# A Nanobody on a Bosea Surface Antigen Domain: A Case Study in Side-Chain Recognition

The target was a surface antigen domain-containing protein from Bosea, and the binder was a nanobody of 112 residues.

Target sequence: MPSRGSQKPSALSSLAAELGPEDLRRADGAMAVALDPQGNGASVSWDNPQSGSKGSFTPVGGPFLRSDEICRAFVAAVQTQTKPAKLQGMACRPSGGEWAVKDVKPWKG

Starting nanobody sequence: EVQLVESGGGLVQAGGSLRLSCVASGIDVEDYMIAWYRQPPGNERDWVATILADITFYADSVKGRFTVSRDNAKNTLYLQMNSLEPEDTATYYCWDVLDDIWGQGTLVTVSS

Structure prediction before any mutation:
Amino acid sequence: MPSRGSQKPSALSSLAAELGPEDLRRADGAMAVALDPQGNGASVSWDNPQSGSKGSFTPVGGPFLRSDEICRAFVAAVQTQTKPAKLQGMACRPSGGEWAVKDVKPWKG
Amino acid sequence: EVQLVESGGGLVQAGGSLRLSCVASGIDVEDYMIAWYRQPPGNERDWVATILADITFYADSVKGRFTVSRDNAKNTLYLQMNSLEPEDTATYYCWDVLDDIWGQGTLVTVSS
């Protein structure tokens, strides 16, 4: 699943200091399913039994167009060995491309 | 505790405008994803619009007619509804998505 192109770093990248490459691969897969414009809006979970990390993505509202990309807002939960975290954000994909999280305010200190 | 209180609903003729308010306490609205939903009589709640930070996004059915704005000093979100149609008749709610807190709703009735 290579080549996100020159997309800006995601909010998950900011919290990803504790998430390894396999965690992120699983999280990206769950995000793509959760945000799919033809999906039913259900939450999609991921987990990595080897690291013990897990999380979920829940879409908020429907898909919309922004700057020629398809976007959808979401709330995400991430649980690692050390700390749970919640995120609220937006992800977009260009036509025929991959989802990339846009950097909106990650929520909760 | 977090509370959201909607107001500004009422009876309006088709083609008219209304401005709804969502006053928050217990959170700073500038820092939260807040969504507007509506429930037409006898139907499920439908997404209307969302604001997160300075980004707003809208359902196709209201795009171009409805606008969300925020007044941080009053800790209030607004939904400006223009060119109203009878199909816009619904109870309108604001939702603090992260905390899963809903307001009590405000009724908008659009007469033909």

Residues were numbered sequentially along each chain as shown, not by an antibody scheme. All structures and binding outcomes described here were computed by a prediction model; none was measured.

The modelled site combined target strands, carrying Phe64, Ala73, Val75, Lys86, Gln88, Met90 and Lys105, with loops that supplied Val60, Gly61, Gly62 and Trp107. It was largely nonpolar, with lysines at its edge. In the starting nanobody, Asp31 of CDR1 formed a salt bridge with Lys105 and a backbone hydrogen bond to Gln88. Met33 lay against Val60, Ala73 and Gln88. From CDR2, Leu52 covered Gln88 and Gly89, Ile55 met Met90, and Phe57 sat on Phe64 and Ala73. In CDR3, Val97 touched Val60 and Val75, while Leu98 contacted Lys86, Gln88 and Trp107. The framework residue Trp47 rested on Gly61 and Gly62.

Each step tested one or more substitutions in the parent sequence, meaning the best design up to that point.

## 1. L52W, Y58W and L98Y

L52W and Y58W in CDR2 were combined with L98Y in CDR3, and the modelled interface deteriorated. The parent sequence was kept. Trp52 held Gln88 and Gly89 and also reached Asp103 and Lys105. Tyr98 gave up Gln88 but gained Val75, Leu87 and a backbone hydrogen bond to Lys86. Position 58 had no steady target contact before or after. Ile55 lost Arg66, but the contacts as a whole did not explain the result.

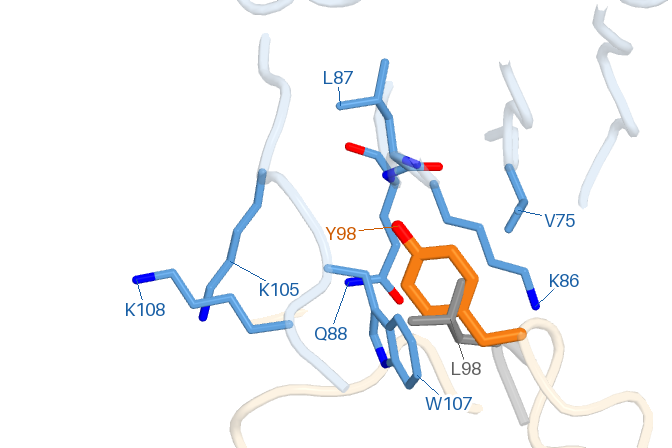
L98Y near target residues Val75, Lys86, Gln88 and Trp107, with the old side chain in gray, the new one in orange and the target in blue. Here and below, any dashes link polar atoms that lie close in one sampled model; the text goes by what most predictions agree on, which may be fewer bonds.

## 2. Y32L, F57R and W95S

Y32L in CDR1, F57R in CDR2 and W95S in CDR3 were introduced together. The calculation strongly disfavored the set, and the parent sequence stood. Phe57 had packed against Phe64 and Ala73, while Tyr32 and Trp95 had made only marginal contacts. The variant's placement was too uncertain for new contacts to be read. Putting a charged arginine where an aromatic ring had met nonpolar residues may have contributed, though the three changes were not separated.

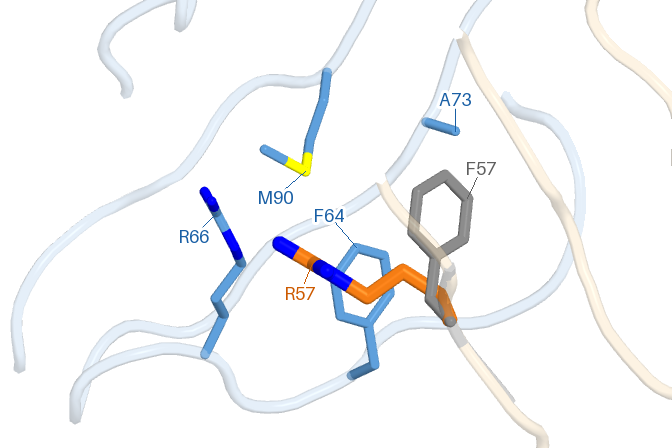
F57R, laid onto the earlier design's pose, near target residues Phe64, Arg66, Ala73 and Met90.

## 3. D54N

D54N, a single substitution in CDR2, left predicted affinity about where it was, so the parent sequence was retained. Neither Asp54 nor Asn54 had a steady contact with the target. With no partner in reach, the loss of a negative charge probably had little to act on.

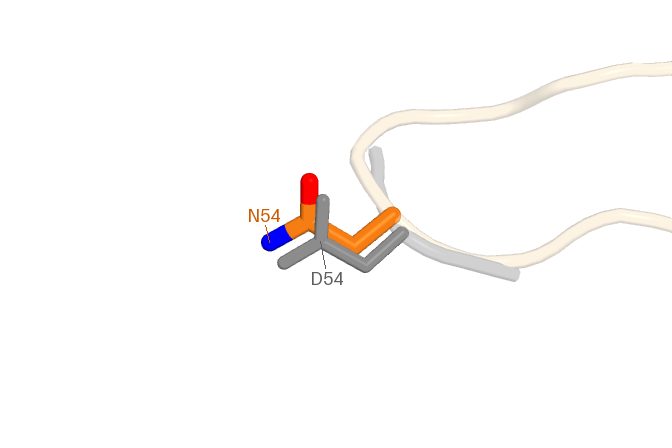
D54N in CDR2, with no target residue close enough to be drawn.

## 4. L98R

L98R in CDR3 came out behind in the prediction, and the parent sequence went forward unchanged. Leu98 had packed on Lys86, Gln88 and Trp107. Arg98 kept only Trp107, while its side chain formed a hydrogen bond to the backbone of Lys108. Phe57 also gained contact with Met90. In this pose, the new polar contact perhaps did not repay the lost packing.

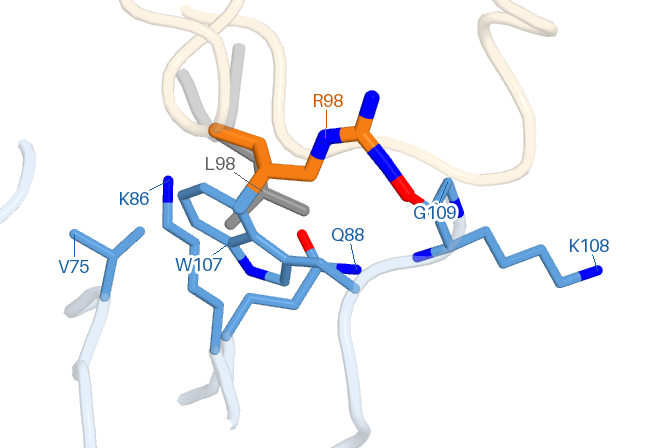
L98R near target residues Lys86, Gln88, Trp107 and Lys108.

## 5. D31G, Y32S and L98V

D31G and Y32S in CDR1 were joined by L98V in CDR3, and the set was expected to reduce affinity severely. It was not carried forward. Asp31 had supplied the salt bridge with Lys105 and the backbone hydrogen bond to Gln88, and Leu98 had packed on Lys86, Gln88 and Trp107. The model gave no trustworthy arrangement for the replacements. Glycine has no charge to offer Lys105, a plausible but unisolated part of the loss.

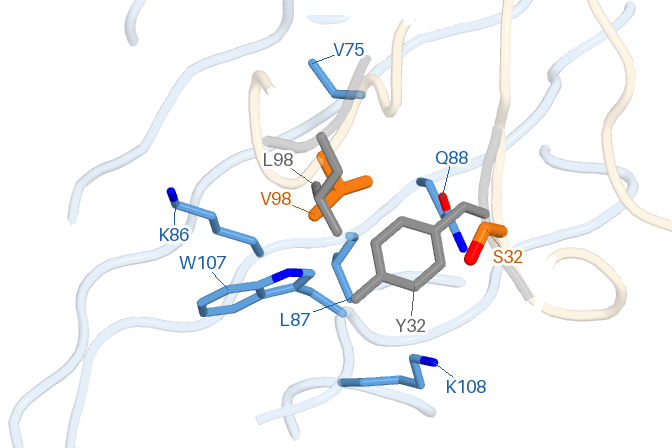
Y32S and L98V near target residues Lys86, Gln88, Trp107 and Lys108.

## 6. Y32H, F57D and L98N

Y32H, F57D and L98N placed one substitution in each CDR. The combination fell far behind in the prediction, leaving the parent sequence in place. Phe57 had covered Phe64 and Ala73, and Leu98 had covered Lys86, Gln88 and Trp107. No reliable contacts could be assigned to the variant. Aspartate, small and charged, was probably a poor substitute for phenylalanine beside Phe64, but its share of the result remained unknown.

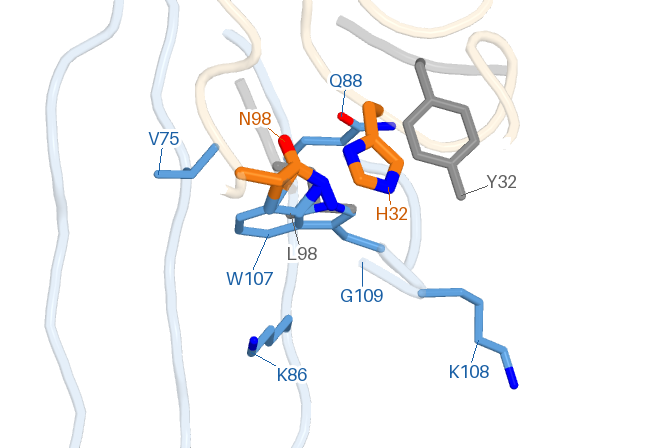
Y32H and L98N near target residues Val75, Gln88, Trp107 and Lys108.

## 7. M33P, L52M and L98R

M33P, L52M and L98R were made together, and the modelled interface improved; the triple variant became the new parent sequence. The nanobody shifted on the target. Pro33 packed on Trp107 instead of Val60, Ala73 and Gln88, Met52 kept Gln88 and Gly89, and Arg98 kept only Trp107. The backbone hydrogen bond from Asp31 to Gln88 disappeared. Elsewhere, Tyr32 reached Gly109, Trp47 reached Phe64, and the Thr50 side chain formed a hydrogen bond to the backbone of Val60. These new contacts may have outweighed the losses. L98R had failed alone, so its effect evidently depended on its surroundings, and no single change could be credited.

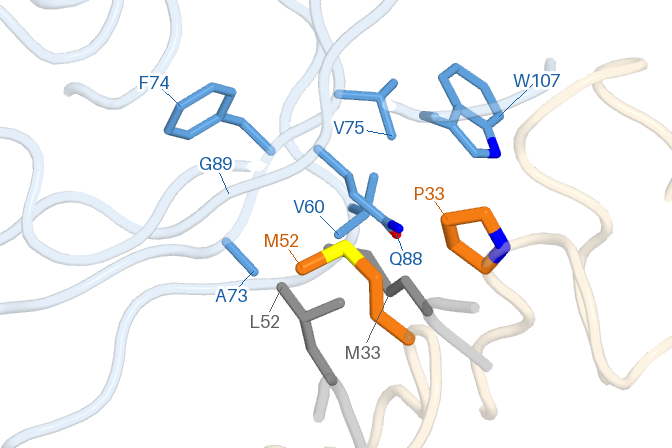
M33P and L52M near target residues Val60, Ala73, Gln88, Gly89 and Trp107.

## 8. I55F, T56E and F57V

I55F, T56E and F57V altered three neighboring CDR2 positions. They were predicted to enhance affinity and were adopted into the parent sequence. Ile55 had only grazed Asp103, whereas Phe55 packed on Met90. Val57 kept Phe64 but gave up Ala73 and Met90. Residue 56 had no steady contact either way. Met52 exchanged Gln88 and Gly89 for Val60 and Ala73, and Ala53 gained a backbone hydrogen bond to Gln88. The larger, aromatic Phe55 was probably better able to cover Met90, although the substitutions were not tested apart.

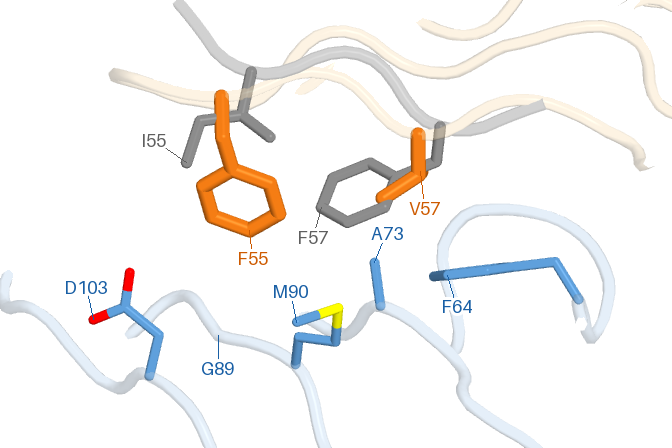
I55F and F57V near target residues Phe64, Ala73, Met90 and Asp103.

## 9. Y32A, T50S and V57D

Y32A in CDR1 accompanied T50S and V57D in CDR2, and the calculation disfavored the trio by a wide margin. The parent sequence remained. Tyr32 had packed on Val75 and Trp107, Thr50 had held Val60 by packing and a side-chain hydrogen bond to its backbone, and Val57 had packed on Phe64. The new placement could not be trusted. A charged aspartate facing Phe64 was one likely difficulty, though not an isolated one.

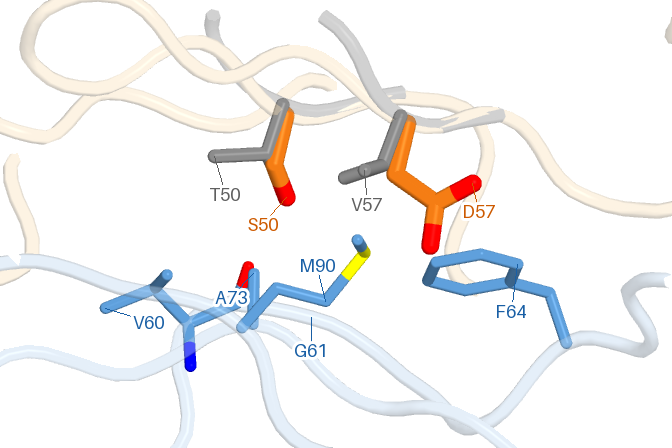
T50S and V57D, laid onto the earlier design's pose, near target residues Val60, Phe64 and Ala73.

## 10. D31T, F55L and V57I

D31T, F55L and V57I were tried as a group and lost ground in the prediction, so none was kept. Leu55 no longer held Met90, perhaps because it was smaller than phenylalanine and lacked its ring. Ile57 still packed on Phe64, and Thr31 grazed Trp107 just as Asp31 had. Tyr32 gained Gly109, but Pro33 lost Val75, Met52 lost Ala73, and the backbone hydrogen bond from Ala53 to Gln88 vanished.

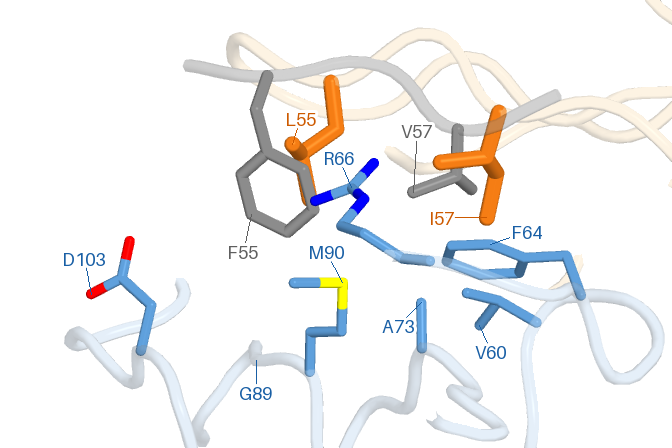
F55L and V57I near target residues Phe64, Ala73, Met90 and Asp103.

## 11. T50L

T50L, a lone CDR2 substitution, caused a large predicted loss of affinity, and Thr50 was retained. Leu50 still packed on Val60 but could not replace the side-chain hydrogen bond to its backbone, the likeliest reason for the drop. Asp31 gained a salt bridge with Lys108 and Tyr32 gained Gly109. Against that, Pro33 lost Val75, Met52 lost Val60, and Asp60 lost Phe64.

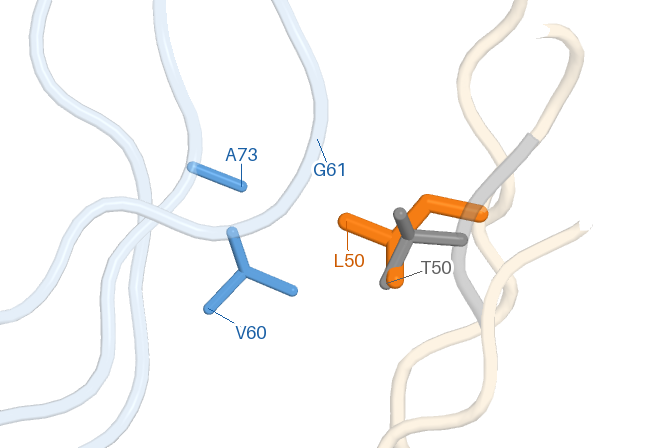
T50L near target residues Val60, Gly61 and Ala73.

## 12. D54N

D54N was tested again, now in the altered parent sequence, and came out ahead in the prediction. It was carried forward. Here Asp54 had formed a salt bridge with Lys105, while Asn54 only grazed Asp103 and Lys105. Asp31 now made the salt bridge with Lys105 and a backbone hydrogen bond to Gln88, and Pro33 packed on Gln88. Met52 lost Val60, and Asp60 lost both Phe64 and its side-chain hydrogen bond to the backbone of Leu65. Removing the charge at position 54 may have freed Lys105 to pair with Asp31. In step 3 that pair already existed, which would fit the lack of change there.

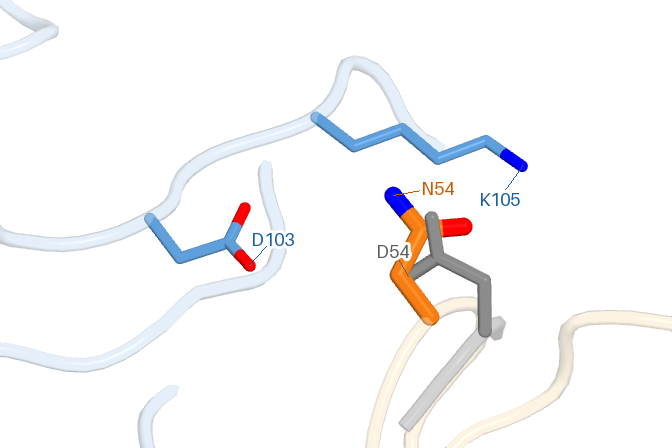
D54N near target residues Asp103 and Lys105.

## 13. F55I, V97I and R98L

F55I in CDR2 was combined with V97I and R98L in CDR3. The modelled interface deteriorated sharply, and the parent sequence was kept. Phe55 had covered Ala73, Gly89, Met90 and Asp103; Ile55, smaller and not aromatic, met only Gln88 and Gly89, a probable weakness. Ile97 kept Val60 but lost Thr58 and Val75, while Leu98 held Trp107 as Arg98 had. Asp31 also lost its bonds to Gln88 and Lys105. The individual contributions were not resolved.

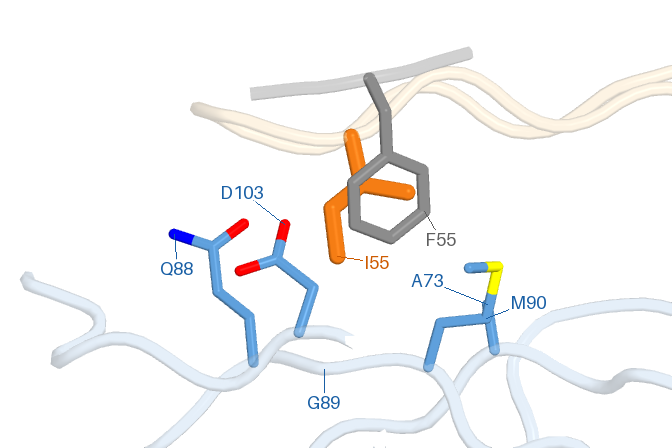
F55I near target residues Ala73, Gln88, Gly89, Met90 and Asp103.

## 14. Y32S

Y32S in CDR1 produced essentially no change in the prediction and was not carried forward. Tyr32 had packed on Trp107, which Ser32 merely grazed. Asp31 lost its salt bridge with Lys105 but gained a backbone hydrogen bond to Trp107. Asp60 formed a side-chain hydrogen bond to the backbone of Leu65, and Arg98 reached Gly109. The gains and losses may simply have balanced.

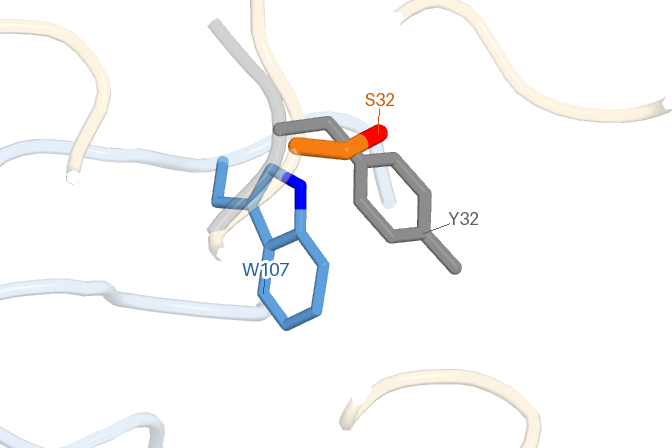
Y32S near target residue Trp107.

## 15. D31H

D31H, also in CDR1, was expected to reduce affinity, so Asp31 stayed. The salt bridge with Lys105 was lost, and the backbone hydrogen bond moved from Gln88 to Trp107. Histidine lacks aspartate's negative charge, a likely handicap beside a lysine. Tyr32 gained Gly109, Met52 gained Val60 and Asp60 gained Phe64, while contacts from Pro33 to Gln88, Met52 to Gly89 and Ala53 to Lys105 were lost.

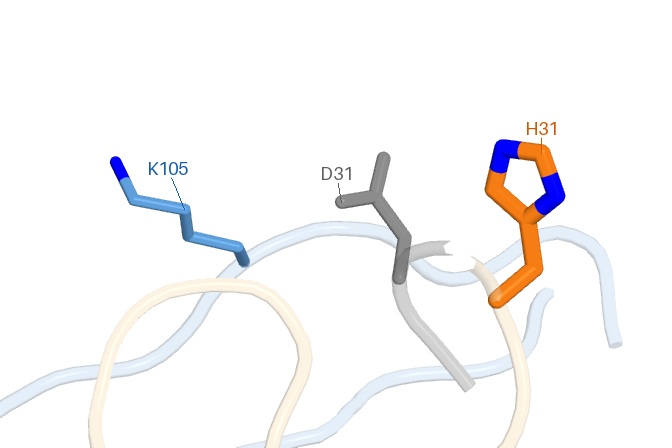
D31H near target residue Lys105.

## 16. D31G, Y32F and A53P

D31G and Y32F in CDR1 were paired with A53P in CDR2, and the trio was disfavored by the calculation. The parent sequence was left as it was. Gly31 could not form the salt bridge with Lys105, which probably mattered, and its backbone hydrogen bond went to Trp107 instead of Gln88. Phe32 kept Trp107 and added Gly109. Pro53 packed on Gln88 but lost the backbone hydrogen bond there and the contact with Lys105. Met52 gave up Gln88 and Gly89 for Val60. The three effects could not be separated.

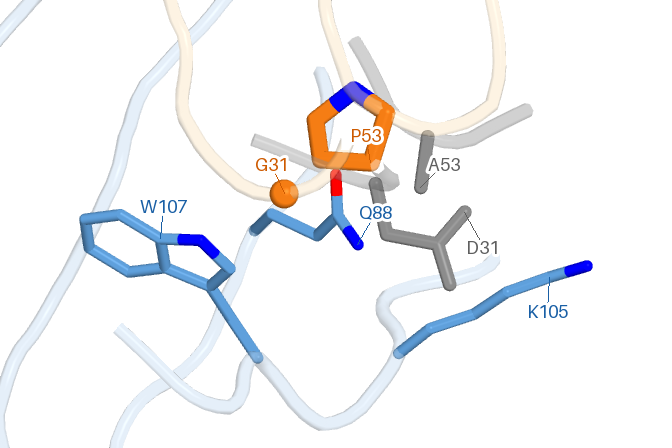
D31G and A53P near target residues Gln88, Lys105 and Trp107.

## The final design and what this target wants

The best design was the parent sequence reached at step 12, predicted to be far better than the starting nanobody. It carried M33P, L52M, D54N, I55F, T56E, F57V and L98R.

Final nanobody sequence: EVQLVESGGGLVQAGGSLRLSCVASGIDVEDYPIAWYRQPPGNERDWVATIMANFEVYADSVKGRFTVSRDNAKNTLYLQMNSLEPEDTATYYCWDVRDDIWGQGTLVTVSS

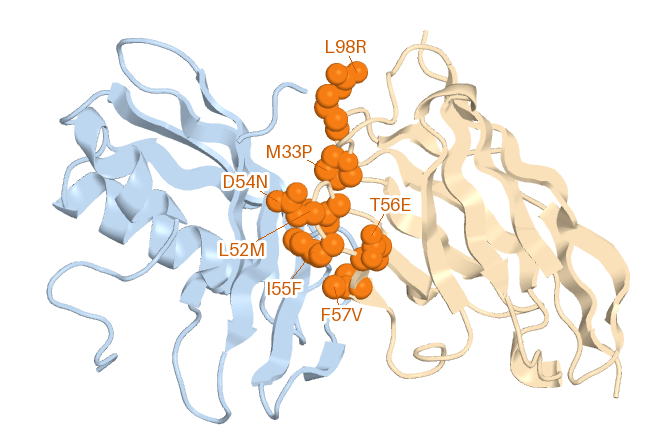
The whole final complex, with the target in pale blue, the nanobody in pale orange and the side chains that differ from the start as orange spheres.

The predictions favored a small polar side chain at position 50 that could hydrogen-bond to the backbone of Val60: leucine alone was very costly there, while serine was tested only in company. They favored an acid at position 31, facing Lys105. Histidine alone was worse, yet step 14 lost the salt bridge without a net penalty, so that bond was not the whole story. Asparagine suited position 54 once Asp54 had begun to engage Lys105.

Other lessons rested on combinations. Phenylalanine at 55 fitted the surface around Met90, and sets that replaced it with leucine or isoleucine fell behind. Position 57 appeared to want a nonpolar side chain against Phe64; every set placing a charge there fared far worse. Pro33 and Met52 belonged to a successful trio, but their separate values were unknown. Arg98 failed alone and succeeded with them, so it should be judged in context. Tyr32 contacted Trp107 but tolerated serine, making it a less critical position. For this target, the predictions advised against charge beside Phe64, loss of the hydrogen bond to Val60, and removal of the acid facing Lys105.